User: How does a small helical protein hold on to a helical surface that is greasy along its middle but dotted with charge? That is the problem posed by this site on GrpE, from a Candidatus Dojkabacteria bacterium. Any partner has to bury oily side chains there without leaving charges stranded. These are the two chains I'm starting from.
Target, GrpE: MGDLKKKKQNIGVQQNDEKYEEMKKQIEELALSIHKVEDEKMVIQNQLVKALADYQNLQADMEKRQKVRFFQMKKSLCEEFMSVLDAMKLSLESEKTLKLDSKEKAWFEGVENIFAEFEKVLGGIGLEIYLPKKGDVFDSTIHDALATVEGGKAGEIMEVIQPGYRLDGTVIRDAKVLVSK
Starting binder: LEELKRFLAEMARKSKNPRDAYLYRLLYEFFEQAEGDPELEEVAVKLFKLAFFFIYFRRRRDRDRDR

The predicted pose of the binder on its target:
């Protein structure tokens, strides 16, 4: 609100002084009215800002919930195949220590090809399959110790029972192991 | 994609094995989430092929055991 008061030269007529005081009072009333409208405008603007912020927060919450739902659906899909993936992964690892004839080699090559295809496709949705090795240091964030056994360095993996699975970087099933005392 | 989605919905409804029906429903939901993303759509088609192969051979093993 600008300064509505102007200094006027005194004209010296009493009726003019009364008219000037009436105009001065009207200017003050208009200034109060303008201030009131400005206050009301600020309240409405603040309400608008709050409504917009609430809308943005709602949209962000909906997006977060959709991401969680999609992750859970992918996890459910992966869980349907885990028993087969477990068996194939463990068989392929044990095959590396066996002496095989040509028929047995051809059989395991077939299993390896099928496993590679599953790993490729499920990897495309974010699945990672991991199998710890004997001698690895136990890590409770990715391994589940089923029991402790004697024979190795304390805190090292002695035997691997099941592979572990990560989806989009999140562990969805720990690898199951036996740990040395 | 619409034809694969209709097929998945039909197979989920018609499957006698509850595990097969559940897998078909999961695939249907994945296709819905993948819609509009070409990379996810390509993965969805490959995943469908693997799942269909898995169900088909599981059914063959069940028939052979019942003999």
């Amino acid at each position: 609100m600008g300064d509505l008061k102007k200094k006027k030269q005194n004209i010296g007529v009493q009726q003019n002084d009364e008219k000037y005081e009436e105009m001065k009072k009207q200017i003050e009333e208009l200034a109060l009215s303008i201030h009131k409208v400005e206050d009301e405008k600020m309240v409405i603007q603040n309400q608008l800002v709050k409504a917009l912020a609430d809308y943005q927060n709602l949209q962000a919450d909906m997006e977060k919930r959709q991401k969680v739902r999609f992750f859970q659906m992918k996890k459910s899909l992966c869980e349907e195949f885990m028993s087969v993936l477990d068996a194939m992964k463990l068989s392929l690892e044990s095959e590396k220590t066996l002496k095989l004839d040509s028929k047995e080699k051809a059989w395991f090559e077939g299993v390896e090809n099928i496993f590679a295809e599953f790993e490729k496709v499920l990897g495309g949705i974010g699945l990672e399959i991991y199998l710890p090795k004997k001698g690895d240091v136990f890590d409770s964030t990715i391994h589940d110790a089923l029991a402790t056994v004697e024979g190795g360095k304390a805190g090292e993996i002695m035997e691997v029972i099941q592979p572990g699975y990560r989806l989009d970087g999140t562990v969805i099933r720990d690898a199951k192991v036996l740990v040395s005392k | 994609l619409e034809e694969l989605k209709r097929f998945l919905a039909e197979m989920a409804r018609k499957s006698k094995n509850p595990r097969d029906a559940y897998l078909y429903r999961l695939l249907y939901e994945f296709f819905e989430q993948a819609e509009g993303d070409p990379e996810l759509e390509e993965v969805a088609v490959k995943l469908f092929k693997l799942a269909f192969f898995f169900i088909y051979f599981r059914r063959r093993r069940d028939r052979d055991r019942d003999r």

Reply: The target's greasy strip includes Phe70, Met73, Leu77, Phe81, Val84, Phe118 and Val121, with Lys74, Glu80 and Glu117 among them. The binder covers it with helices 2 and 3. Helix 2 lays Leu26, Leu27 and Phe30 along the strip, while helix 3 brings Leu47, Leu50 and Phe54. Bear in mind that the structures and the outcomes below are all computed, judged from the modelled interface, and not measured.

User: Start with F54L. Phe54, in the binder's helix 3, packs against the target's Phe81 and Val84. What does the edit do to the binder's affinity for the target?

Reply: It is predicted to raise it, so Leu54 joins the working design. Leu54 keeps Phe81 and Val84 and adds Glu80. Nearby, the binder's Leu50 gains Phe81 but loses Glu117. A likely reason is that the smaller, flexible leucine fits this greasy spot with less crowding than the aromatic ring.

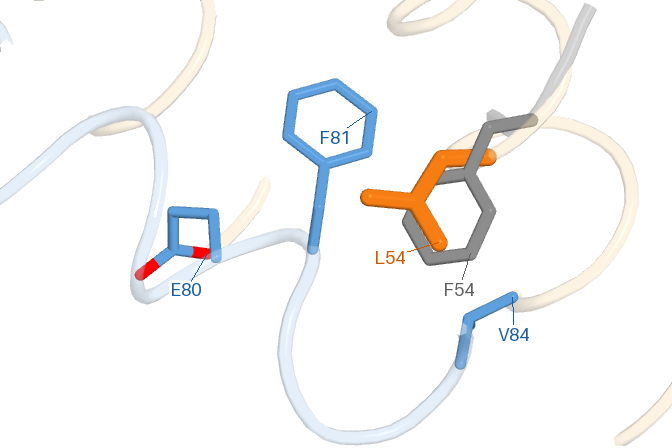
F54L beside the target's Glu80, Phe81 and Val84 (blue), with the old side chain in gray and the new one in orange. Each close-up shows one of several predicted models, with close polar atoms joined by dashes; the text counts only contacts that most of the models share.

User: Next, a triple variant: L26F, E29M and V43L. In helix 2, Leu26 packs on the target's Ser76 and Leu77, and Glu29 only grazes Met73. In helix 3, Val43 rests on Gly124. If you have time, could you check for me whether this gives the target a stronger partner than the working design?

Reply: No, a far weaker one is predicted, and the working design stays as it is. The model no longer places the binder with confidence, so there are no new contacts to read. All three new side chains are larger than or as greasy as the old ones, so crowding is possible, but the edits can't be separated.

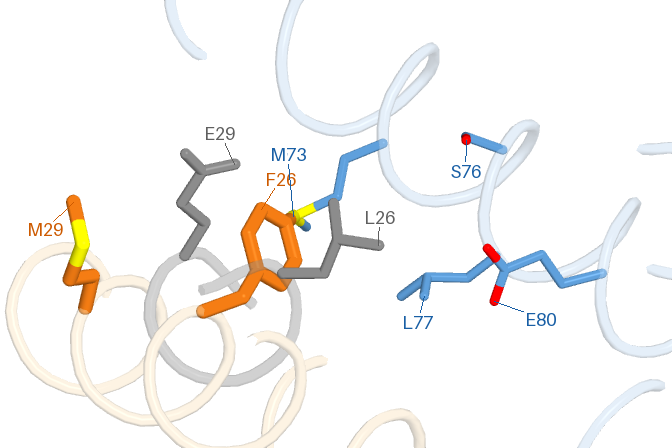
L26F and E29M near the target's Met73, Ser76, Leu77 and Glu80.

User: Now Q33F with F52Q. Gln33, in helix 2, hydrogen-bonds to the target's Gln66 and packs on Phe70. Phe52, in helix 3, has no steady contact with the target. How would you characterise the effect on binding?

Reply: Favourable: binding is predicted to improve, and both edits are carried forward. Phe33 gives up the hydrogen bond but packs on Arg69, Phe70 and Met73. Gln52 still touches nothing steadily, while the binder's Phe53 picks up Ile114. An aromatic ring probably suits the greasy Phe70 and Met73 better than an amide does, though F52Q may contribute too.

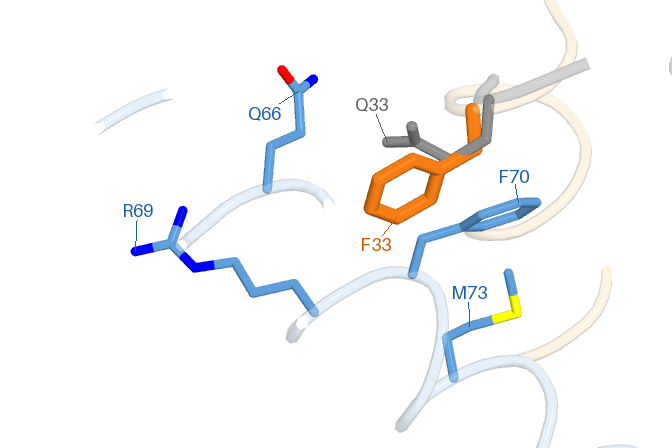
Q33F beside the target's Gln66, Arg69, Phe70 and Met73.

User: Take L26N by itself. Leu26 still packs on the target's Ser76 and Leu77. What does the edit do to affinity?

Reply: It is predicted to lower it severely, so Leu26 stays. The binder's placement becomes unreliable in the model. With only one edit, the loss belongs to Asn26: a polar amide is probably a poor match for Leu77.

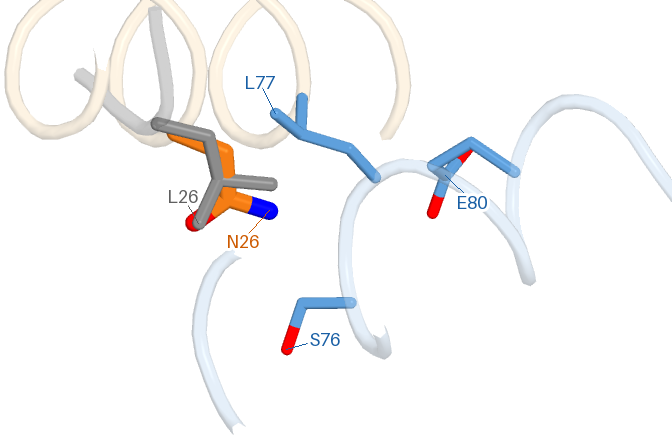
L26N near the target's Ser76, Leu77 and Glu80.

User: What about R19H plus F33H, both in helix 2? Arg19 forms a salt bridge with the target's Glu80, and Phe33 packs on Arg69, Phe70 and Met73. Could you check whether this makes a stronger partner?

Reply: No, the prediction is a much weaker one, and the working design is unchanged. No dependable pose emerges. Histidine is mostly uncharged at neutral pH, so it is likely a poorer partner for Glu80, and its ring is more polar than phenylalanine's. Which edit costs more is unknown.

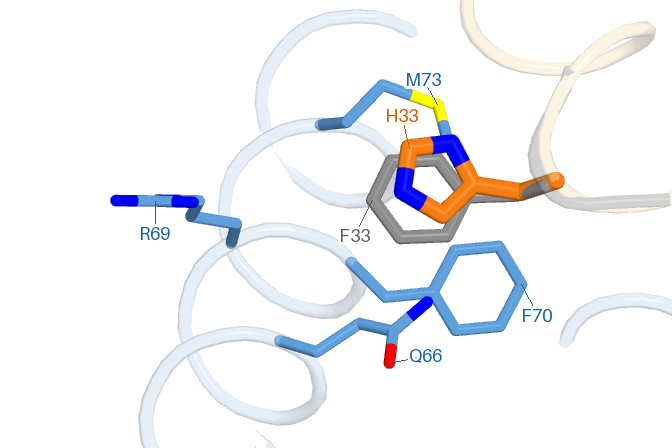
F33H beside the target's Gln66, Arg69, Phe70 and Met73.

User: Then E29F with A51L. Glu29, in helix 2, has only a marginal contact with the target's Met73, and Ala51, in helix 3, has a similarly faint one with Phe81. Characterise the effect on binding.

Reply: Unfavourable: binding is expected to suffer badly, and neither edit is kept. The model loses its confident placement. Both replacements are much bulkier than alanine or greasier than glutamate, so they may disturb the helix packing, but the earlier contacts don't settle it.

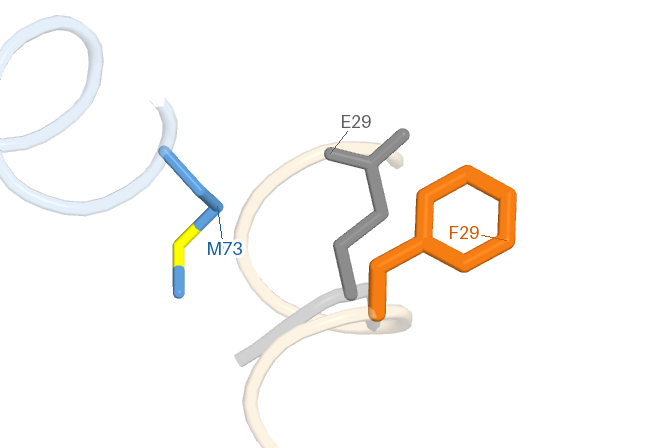
E29F, laid onto the earlier design's pose, near the target's Met73.

User: Consider L50E alone. Leu50, in helix 3, packs on the target's Phe81, Phe118 and Val121. What happens to affinity?

Reply: It is predicted to fall, though less drastically than in the variants that lost their pose. Leu50 stays. Glu50 still packs on the same three residues, and the binder's Phe57 gains Met88, but the new acid also sits near the like-charged Glu117. The likely cost is a charge placed among greasy side chains.

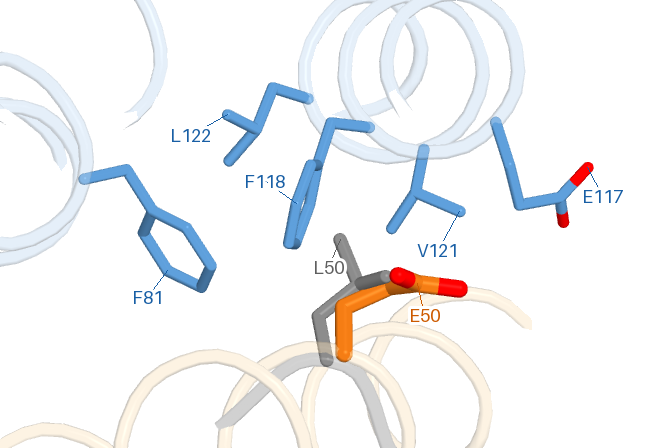
L50E among the target's Phe81, Glu117, Phe118, Val121 and Leu122.

User: Here is a set that stays greasy throughout: L47I, L50V and F53M, all in helix 3. Leu47 packs on the target's Leu77 and Val121, Leu50 on Phe81, Phe118 and Val121, and Phe53 on Ile114 and Phe118. Is this a stronger partner than the working design?

Reply: No, a far weaker one by prediction, so all three original residues remain. The binding pose is no longer trustworthy. Since greasiness is largely kept, side-chain shape is the more likely problem, but the trio doesn't show which position matters most.

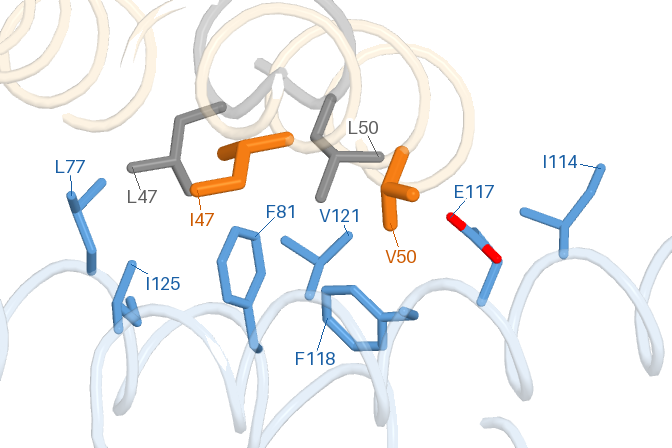
L47I and L50V near the target's Leu77, Phe81, Ile114, Glu117, Phe118, Val121 and Ile125.

User: Try L26F with F57I. Leu26 packs on the target's Ser76 and Leu77, and Phe57, in helix 3, packs on Val84. How does binding respond?

Reply: Unfavourably, with a large predicted loss, and the working design stands. Again the model can't settle on a pose. Phe26 may be too bulky for leucine's place, but F57I changes too, so the blame can't be assigned.

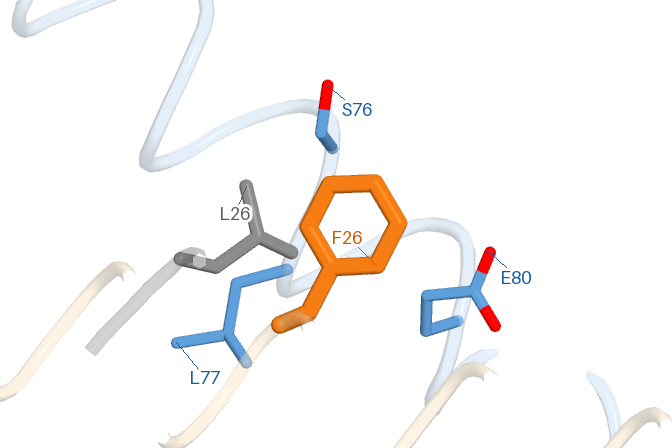
L26F near the target's Ser76, Leu77 and Glu80.

User: And L23Q alone? Leu23, in helix 2, packs on the target's Glu80.

Reply: Predicted affinity drops sharply, and Leu23 is retained. The modelled placement falls apart, so Gln23's contacts can't be read. This loss does belong to the one edit, but a single contact with Glu80 doesn't explain its size. Leu23 may also matter to the binder's own packing.

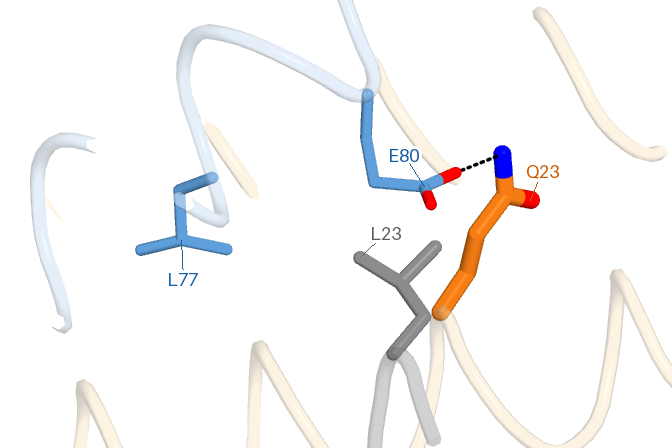
L23Q beside the target's Leu77 and Glu80.

User: Now L23A paired with F53W. Leu23 packs on the target's Glu80, and Phe53 on Ile114 and Phe118. If you have time, could you check whether the target gets a stronger partner?

Reply: No, a much weaker one is predicted, and neither edit is adopted. The pose is again uncertain. Alanine removes most of leucine's greasy bulk while tryptophan adds bulk at 53. Either could hurt, and the pair doesn't say which does.

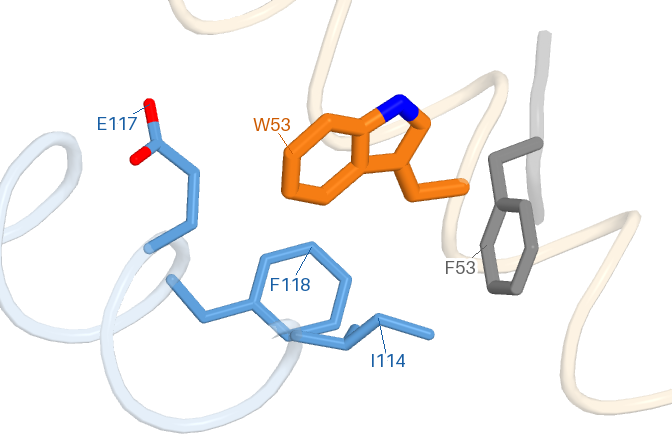
F53W near the target's Ile114, Glu117 and Phe118.

User: Next come L47F and F53L in helix 3. Leu47 packs on the target's Leu77 and Val121, Phe53 on Ile114 and Phe118. Characterise the effect.

Reply: Unfavourable: a large loss of binding is predicted, and the working design is kept. This time the pose is readable. Phe47 reaches Lys74, Leu77, Cys78 and Ile125 but leaves Val121, and Leu53 keeps only Phe118. Among the binder's other residues, Phe33 gains Gln66, Leu40 gains Phe70 and Val43 gains Ile125, while Phe30 loses Ile125 and Arg58 loses its hydrogen bond to Glu80's backbone. The larger ring at 47 may push neighbours out of place, so extra contacts don't guarantee a better fit.

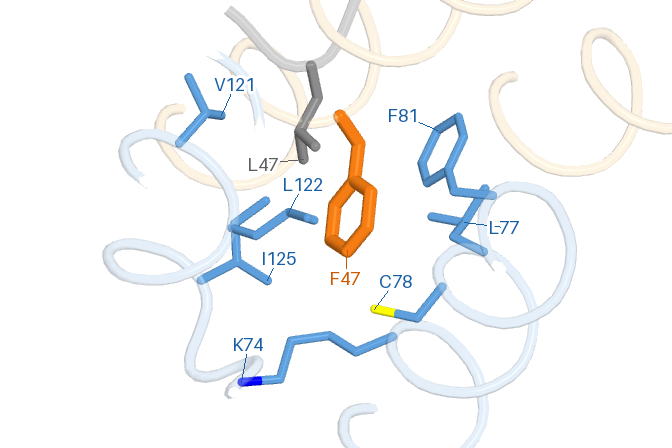
L47F among the target's Lys74, Leu77, Cys78, Phe81, Val121, Leu122 and Ile125.

User: What do R19I and F53L do together? Arg19 has its salt bridge with the target's Glu80, and Phe53 packs on Ile114 and Phe118.

Reply: They are predicted to lower affinity heavily, so Arg19 and Phe53 stay. No reliable pose remains. Isoleucine can't pair with Glu80's charge, which probably hurts, but F53L may share the blame.

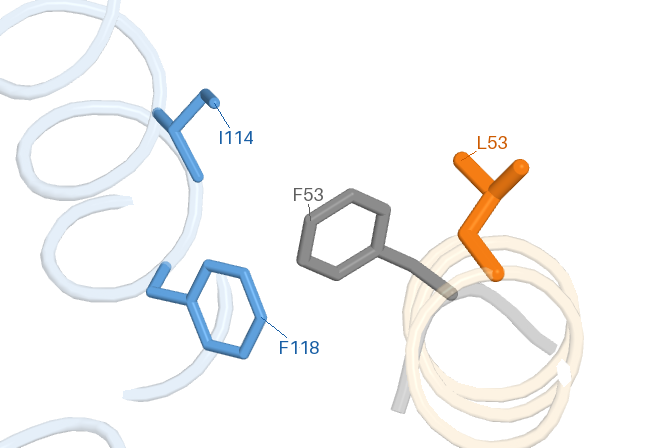
F53L, laid onto the earlier design's pose, near the target's Ile114 and Phe118.

User: Let's look at K46R with R58I, both in helix 3. Lys46 packs on the target's Val121. Arg58 makes a salt bridge with Glu80 and a hydrogen bond to its backbone. Is the result a stronger partner?

Reply: No, an equivalent one by prediction, and the working design doesn't change. Arg46 still packs on Val121, with the like-charged Lys120 close by. Ile58 packs on Val84 instead of pairing with Glu80, but the binder's Arg59 takes up a salt bridge there. That substitution plausibly offsets the loss of Arg58.

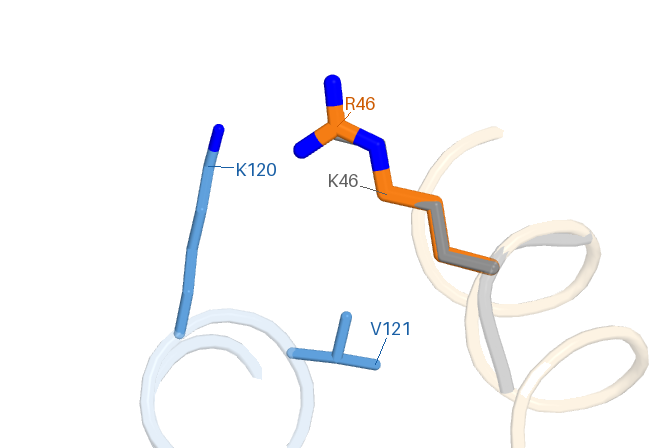
K46R near the target's Lys120 and Val121.

User: Then S15T, K46E and L50I. Ser15, in a loop, has no steady contact with the target. Lys46 packs on Val121, and Leu50 on Phe81, Phe118 and Val121. How does binding respond?

Reply: Favourably: an improvement is predicted, and all three edits enter the working design. Ile50 keeps its three contacts and adds Leu122. Glu46 still packs on Val121 despite the like-charged Glu117 nearby, and Thr15 touches nothing steadily. The extra greasy contact at 50 is a plausible contributor, but the three edits can't be told apart.

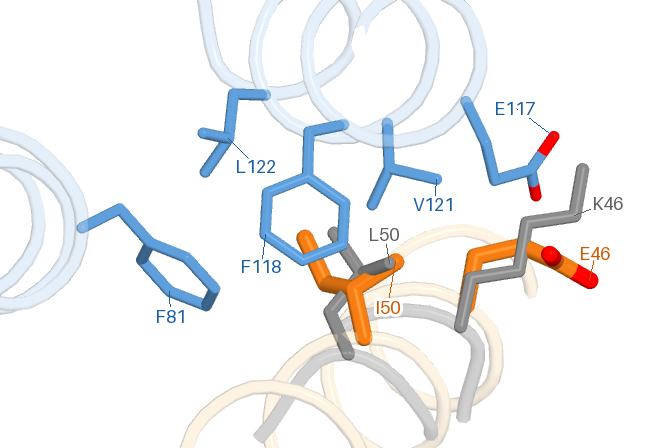
K46E and L50I among the target's Phe81, Glu117, Phe118, Val121 and Leu122.

User: Which design comes out best, and what does this target want from a binder?

Reply: The best is this last working design, predicted to bind far better than the start. It carries S15T, Q33F, K46E, L50I, F52Q and F54L.
Final binder: LEELKRFLAEMARKTKNPRDAYLYRLLYEFFEFAEGDPELEEVAVELFKIAQFLIYFRRRRDRDRDR

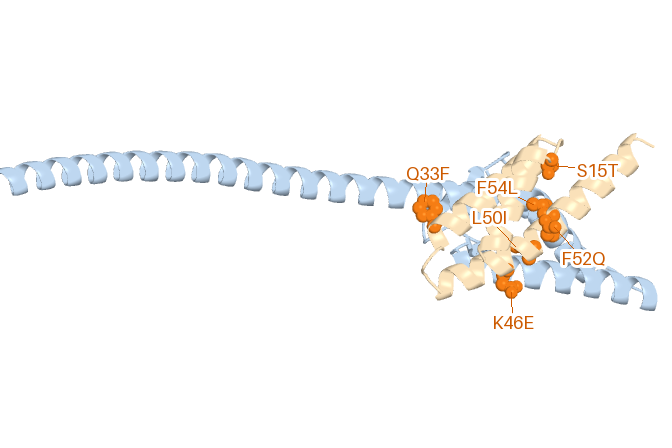
The whole final complex, with the target in pale blue, the binder in pale orange and the side chains that differ from the start as orange spheres.

The predictions favor a greasy core flanked by well-placed charge. In helix 2, leucine is the safest choice at 26 and 23: a polar replacement alone is very costly at either. Leu27 and Phe30, never edited, lie along Leu77 and its neighbours. Position 33 seems to want an aromatic, greasy ring against Phe70 and Met73, though its edits always came with others.

In helix 3, position 54 favors leucine over phenylalanine. Position 50 needs a greasy side chain and disfavors an acid. Isoleucine appears in a better variant and valine in a much worse one, both alongside other edits. Leu47 and Phe53 look best left alone, since every variant changing them fares far worse, though never through one edit by itself.

For charge, Glu80 wants a basic partner. Arg19 appears important, while Arg58 may be replaceable when Arg59 can step in. Position 46 tolerates either charge. What to avoid, then, is polarity at 23 or 26, an acid at 50, and added bulk where the helices already fit closely, the last being the least certain of these lessons.